Q: What are the two sequences?

A: The target is holo-[acyl-carrier-protein] synthase from Pseudomonadota: MIYGIGVDIVEIARIKRAYERWGRRFAEKILGPTELEHFAVTRTPVRFLAMRFAAKEAVSKAFGTGFKQGVSPRQIEVRHNTAGKPALTFLGSVSEIAEHENIAASYLSMADEREYAIAYVVLEQLVVPS

The starting binder is a nanobody: QVQLVETGGGLVQAGGSLRLSCVASGGTFSNYNMGWFRQAPGKERDFVAGINDYGSYTYYQDSVKGRFTISRDNAKNTVYLQMNSLKPEDTAVYYCKADQAMASNGERWERVWGRGTLVTVSS

A model of the two together, with the target as the first chain:
């Protein structure tokens, strides 16, 4: 059963301005530990950040929680498997929510253009009959 | 599928310390985020501490912050919970949990629980 869906569209110029102003501190607010390692070697840091910002916002919308009290974008990692496909990792409070709500599977699609990044998330729930 | 066995529980006086161990078998341990949960009698299972697959990120329930430390040794397929300054309210069955660290589209999130180990803290 579909638990929730979320979409987010991000203006890349907005991310560029935040990154120019705050530098690494901005990236550290958004990126989890594994993502920071990949960020350190990316050739396109602004697009890397924009894509992940959009993805994490889309995940938070799919959960219906937003980023508040103990829930942060750093608790949602966008990774890639050995075939190069996007994959999600949930940490901390986000992992707790996913377990409590019996989230069984997730789907992430991302796209970018010159001006925008977009992410689209679907969460599936295992429904336990009453 | 990974299997988890907890050890190290027991009876301890308030203010004392215990170290719990959880050994994983039947899978690739480095593919899992690990956590400790606890369940007191008549209560729901509560989160205690978590650690990511690389060991680079740890997080704790507020009530145990500064007293408990989660760690992992991927070479030994083991996650630990060091519990210091124990209080009677820490009395519970402690469970180890393994979560598949990442899932791509349509992959099922594997979540596996250990059988638990009892910790009793007397006053």
């Amino acid at each position: 059963m579909i638990y929730g869906i979320g979409v987010d569209i991000v203006e890349i110029a907005r991310i560029k301005r935040a990154y120019e102003r705050w530098g690494r501190r901005f990236a550290e607010k958004i990126l989890g530990p594994t993502e920071l390692e990949h960020f350190a070697v990316t050739r396109t840091p602004v697009r890397f950040l924009a894509m992940r910002f959009a993805a994490k916002e889309a995940v938070s919308k799919a959960f219906g929680t937003g980023f508040k009290q103990g829930v942060s974008p750093r608790q949602i990692e966008v990774r890639h498997n050995t075939a190069g496909k996007p994959a999600l990792t949930f940490l901390g409070s986000v992992s707790e929510i996913a377990e409590h709500e019996n989230i069984a599977a997730s789907y992430l699609s991302m796209a970018d253009e010159r001006e925008y990044a977009i992410a689209y998330v679907v969460l599936e729930q295992l429904v336990v009959p009453s | 599928q990974v299997q988890l066995v907890e050890t190290g529980g027991g009876l301890v006086q308030a203010g004392g310390s215990l170290r719990l161990s959880c050994v994983a078998s039947g899978g690739t341990f480095s593919n899992y985020n690990m956590g400790w949960f606890r369940q007191a009698p008549g209560k729901e299972r509560d989160f205690v501490a978590g650690i990511n697959d690389y060991g680079s990120y740890t997080y704790y329930q507020d009530s145990v912050k500064g007293r408990f430390t989660i760690s992992r040794d991927n070479a030994k397929n083991t996650v630990y919970l060091q519990m210091n300054s124990l209080k009677p309210e820490d009395t519970a069955v402690y469970y180890c949990k393994a979560d598949q660290a990442m899932a791509s589209n349509g992959e099922r999130w594997e979540r596996v629980w250990g059988r638990g180990t009892l910790v009793t803290v007397s006053s």

Numbering runs sequentially along each chain, not by an antibody scheme. All structures and binding outcomes here are computed predictions, not measurements.

Q: Where does the nanobody sit?

A: Its CDR3 lies along target strands, hydrogen-bonding to the backbone at Leu88, Ala104, Ser106 and Leu108. CDR2 meets target Pro33, Arg79, Leu91 and Gly92, while framework Phe47 rests against target Glu96 on a helix.

Q: Does the p.Met102Phe/p.Ala103Lys design hold on to the target more tightly?

A: The prediction is yes, and both replacements carry forward. In CDR3, Phe102 keeps methionine's contacts with target Arg79, Asn81 and Ala87 and adds His80. Lys103 retains alanine's backbone hydrogen bond to target Leu88. Since they arrive together, neither can take the credit alone.

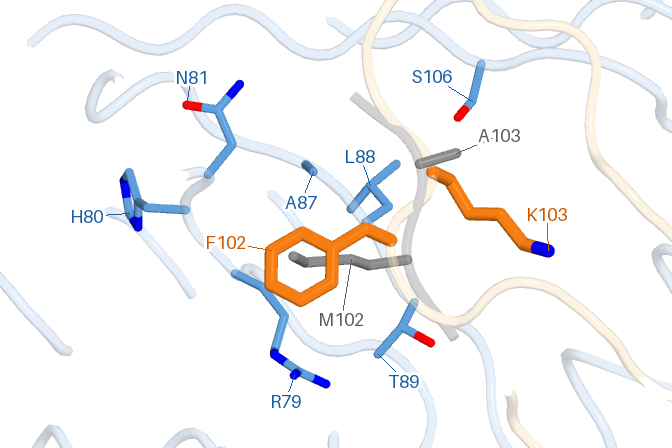
The p.Met102Phe/p.Ala103Lys replacements, with old side chains gray, new ones orange, and target residues including Arg79, His80 and Leu88 blue. Dashes in these pictures mark polar contacts in a single prediction; some don't hold up in repeat predictions, and the text doesn't count them.

Q: Following p.Asp53Ile/p.Tyr59Val, how does the binder compare with the best design so far?

A: It is predicted to bind far worse. In CDR2, Asp53 forms a salt bridge with target Arg79, and Tyr59 lies against target Gly92. Isoleucine has no charge and valine has less reach, but the new complex cannot be placed reliably, so the cause stays uncertain.

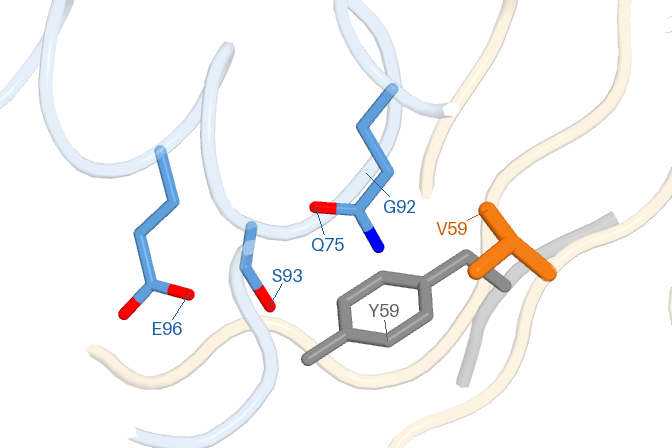
The p.Tyr59Val replacement with target Gly92, Ser93 and Glu96.

Q: Does p.Gly106Ser still hold on as well as before?

A: No, its modelled hold is far weaker. Binder Gly106, in CDR3, pairs backbone to backbone with target Ser106, and with serine no dependable binding arrangement emerges. The loop may need glycine's small size or its freedom to adopt unusual backbone angles.

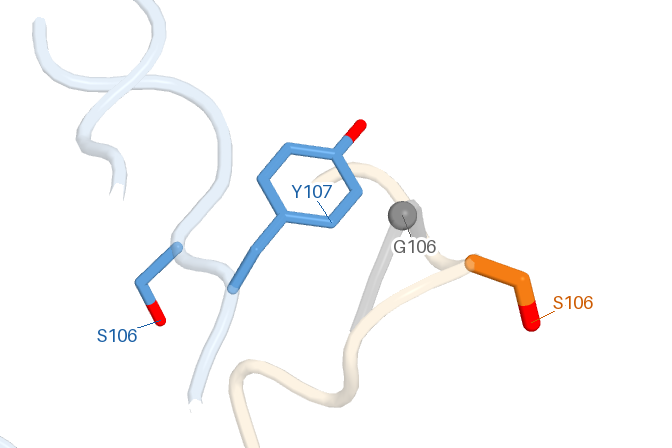
The p.Gly106Ser replacement with target Ser106 and Tyr107.

Q: Does p.Phe102Ile tighten the grip?

A: Seemingly yes: predicted binding improves, making this the best design so far. Ile102 touches target Arg79 and Asn81 but gives up His80 and Ala87. Meanwhile, binder Lys103 reaches target Phe90, and binder Ser104 regains a hydrogen bond to target Asn81 present in the starting design. The compact, branched side chain may let its neighbours settle better.

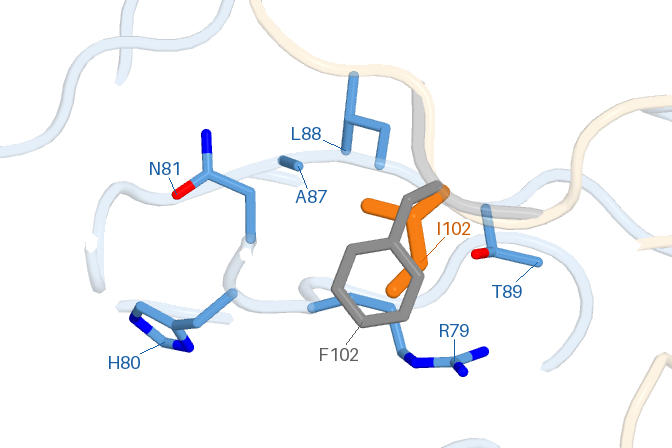
The p.Phe102Ile replacement with target Arg79, His80, Asn81 and Ala87.

Q: How does binding compare after p.Asn33Arg/p.Lys103Leu?

A: It is computed to be far worse. In CDR1, Asn33 only grazes the target, whereas arginine presses against target Thr89 and Leu91 and bonds to the Phe90 backbone. Leu103 keeps the backbone bond to target Leu88 but no longer packs against it, and binder Trp109 loses its packing with target Ile103, Ala105 and Ser106. That disturbance may outweigh the gains, and either replacement could cause it.

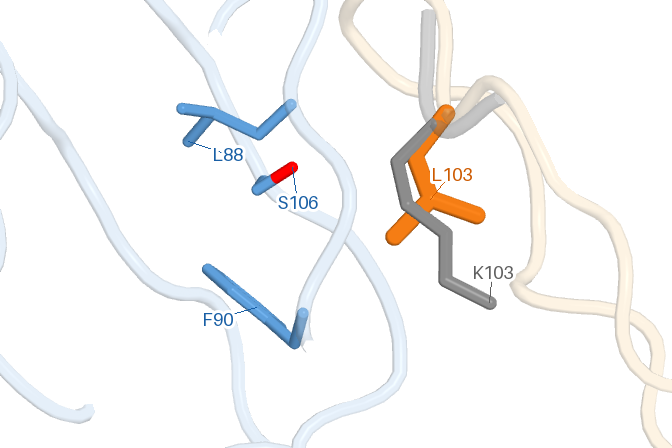
The p.Lys103Leu replacement with target Leu88, Phe90 and Ser106.

Q: Does the binder hold on as well with p.Asp53Pro?

A: No, it is expected to hold far less well. The salt bridge to target Arg79 disappears, and proline makes no lasting contact. Losing a polar partner for that arginine probably hurts, and proline may also distort CDR2.

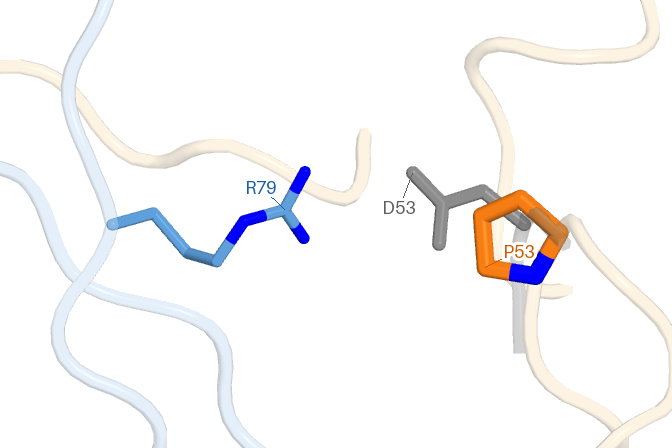
The p.Asp53Pro replacement with target Arg79.

Q: Does p.Gly106Arg/p.Glu107Leu bind more tightly?

A: Seemingly not; its predicted grip loosens greatly. The backbone bond to target Ser106 goes, as does Glu107's faint contact with target Ala104 and Ala105, and neither new residue engages steadily. This fits a need for glycine at binder position 106, although the leucine may contribute.

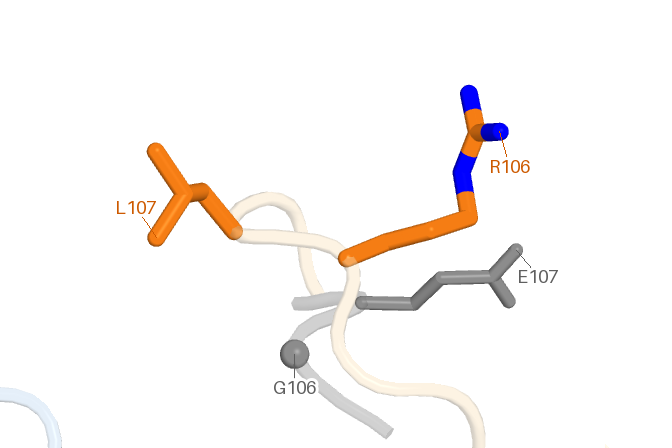
The p.Gly106Arg/p.Glu107Leu replacements, with the old binder laid onto the new pose and no target residue close enough to draw.

Q: Following p.Arg108Lys, how does the binder compare?

A: It binds comparably in the model, so Arg108 stays. This CDR3 arginine only brushes target Ala104 and Leu126, and lysine brushes Ala104 alone. There seems to be little to lose here.

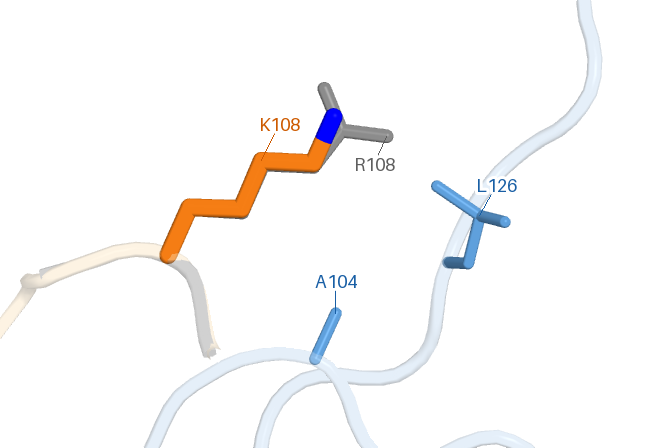
The p.Arg108Lys replacement with target Ala104 and Leu126.

Q: Does p.Tyr57Gln keep its hold?

A: No, it is predicted to hold less well. Tyr57, in CDR2, lies against target Pro33 and Leu91, while glutamine keeps only Pro33. A broad aromatic ring probably covers this nonpolar patch better than a slender amide.

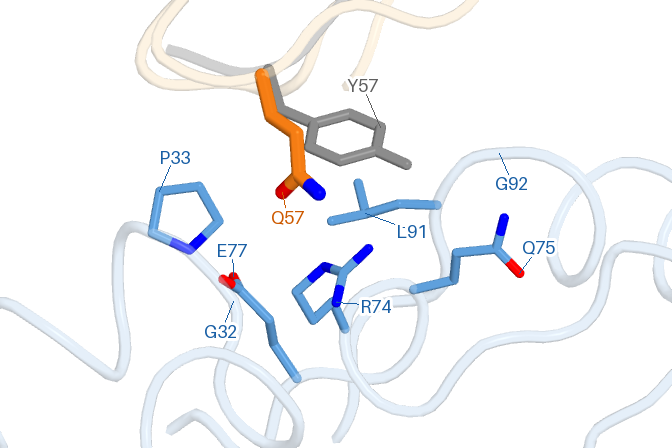
The p.Tyr57Gln replacement with target Pro33, Arg74 and Leu91.

Q: Is the grip tighter with p.Arg111Lys?

A: Seemingly not; the computed grip stays similar, and Arg111 remains. This CDR3 arginine forms a salt bridge with target Glu99 and hydrogen bonds to the backbone of target Ala98 and Ile103. Lysine loses those hydrogen bonds but keeps the bridge and packs against Glu99, which may compensate.

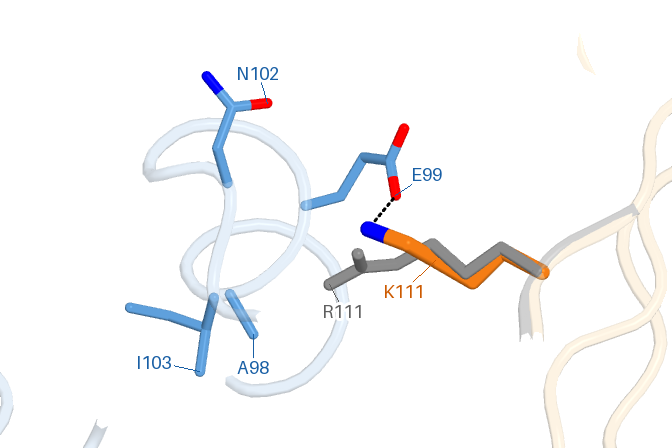
The p.Arg111Lys replacement with target Ala98, Glu99 and Ile103.

Q: How does p.Asp53Gln/p.Arg111Thr compare with the best design so far?

A: Predicted binding is comparable, and neither replacement is kept. Gln53 trades the salt bridge with target Arg79 for a hydrogen bond, while Thr111 maintains none of arginine's contacts. Unless the two effects cancel, a neutral polar partner suffices at binder position 53, and Arg111 matters less than its contacts suggest.

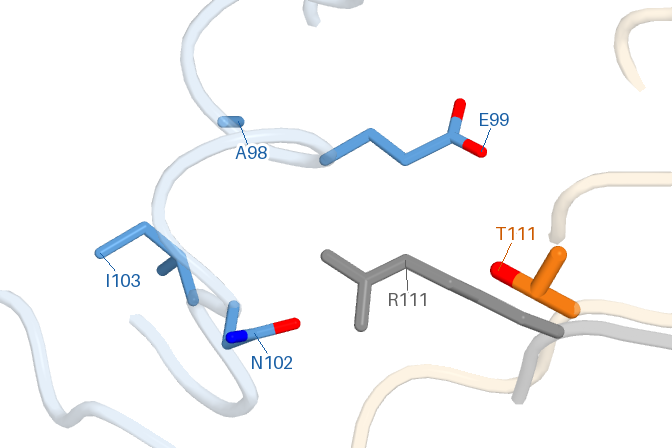
The p.Arg111Thr replacement with target Ala98, Glu99 and Ile103.

Q: Does p.Arg108Ile still hold on as well?

A: Yes, about as well by prediction, so the best design so far is unchanged. Isoleucine rests against target Leu126, which arginine only skims, but this added hydrophobic contact brings no evident benefit.

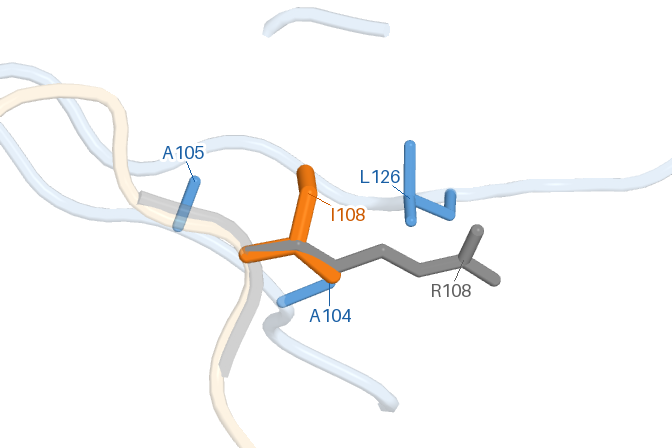
The p.Arg108Ile replacement with target Ala104, Ala105 and Leu126.

Q: Does p.Tyr57Arg hold the target more tightly?

A: Seemingly not; the modelled grip is far looser. Arginine keeps the contact with target Pro33, loses Leu91, and brings a positive charge close to target Arg74. Repulsion could explain why it fares worse than glutamine.

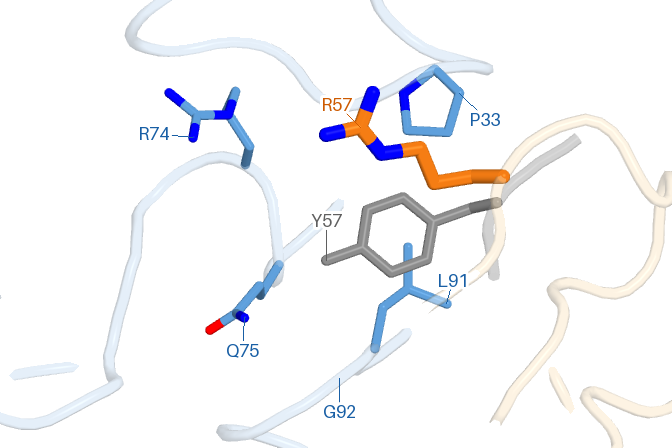
The p.Tyr57Arg replacement with target Pro33, Arg74 and Leu91.

Q: Following p.Tyr59Pro, how does binding compare?

A: It is predicted to be worse. Tyrosine's contact with target Gly92 vanishes, and proline offers no steady substitute. Contacts also shift elsewhere, with binder Lys103 losing its packing against target Leu88 and Phe90. A flat ring probably suits the exposed backbone at a glycine, and proline may also strain the binder.

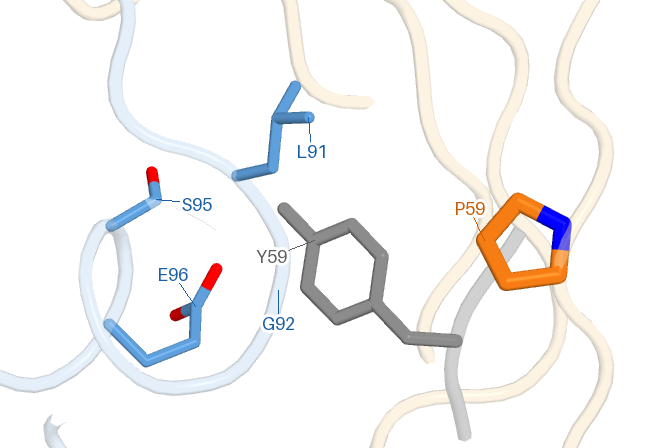
The p.Tyr59Pro replacement with target Leu91, Gly92 and Glu96.

Q: Does p.Lys103Thr hold on as well as before?

A: No, its computed hold is far weaker. Lys103 bonds to the backbone of target Leu88 and lies against Leu88 and Phe90, whereas threonine merely grazes target Ala87. Lysine's long hydrocarbon stretch probably suits this hydrophobic surface. Alanine also makes the backbone bond, so threonine's branching may be what disrupts it.

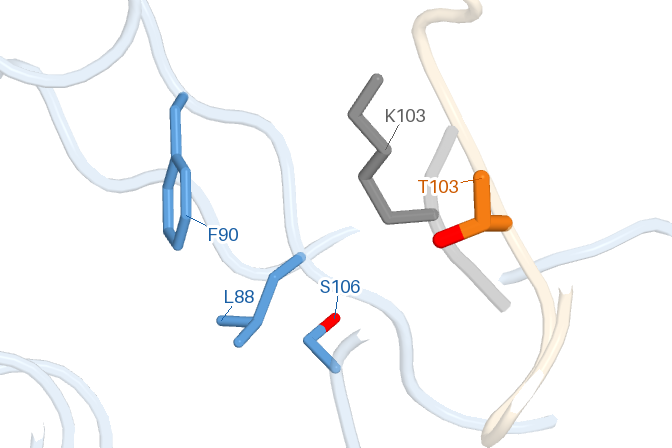
The p.Lys103Thr replacement with target Leu88, Phe90 and Ser106.

Q: Which design is best overall?

A: The one carrying p.Met102Ile/p.Ala103Lys, which is predicted to bind far better than the start and has a confidently modelled interface. Its sequence is: QVQLVETGGGLVQAGGSLRLSCVASGGTFSNYNMGWFRQAPGKERDFVAGINDYGSYTYYQDSVKGRFTISRDNAKNTVYLQMNSLKPEDTAVYYCKADQAIKSNGERWERVWGRGTLVTVSS

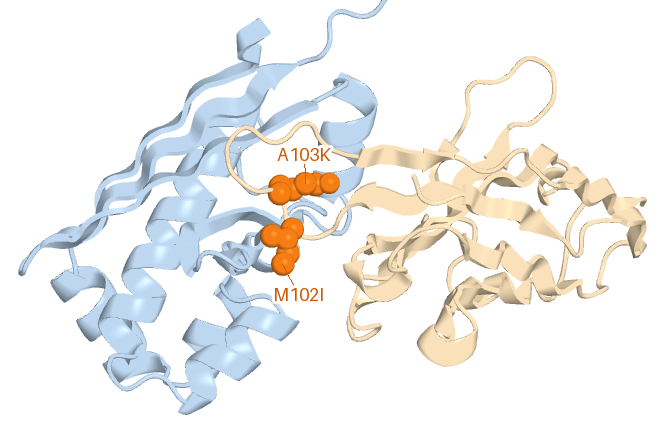
The whole final complex, with the target pale blue, the binder pale orange and the p.Met102Ile/p.Ala103Lys side chains as orange spheres.

Q: What does this target want from a binder?

A: The predictions favor a CDR3 that pairs with the backbone of the target's strands, with compact, hydrophobic Ile102, long, unbranched Lys103 and glycine at 106. Binder Trp109 spreads across target Phe90, Ala98 and Ile103 through Ser106, though no replacement tests it. In CDR2, they favor a polar partner for target Arg79 at position 53 and tyrosine rings at 57 and 59. Binder positions 108 and 111 appear tolerant.

Within the binder, the predictions argue against proline at 53 or 59, positive charge at 57, threonine at 103 and a side chain at 106, and suggest caution over new contacts that come at the expense of Trp109's packing.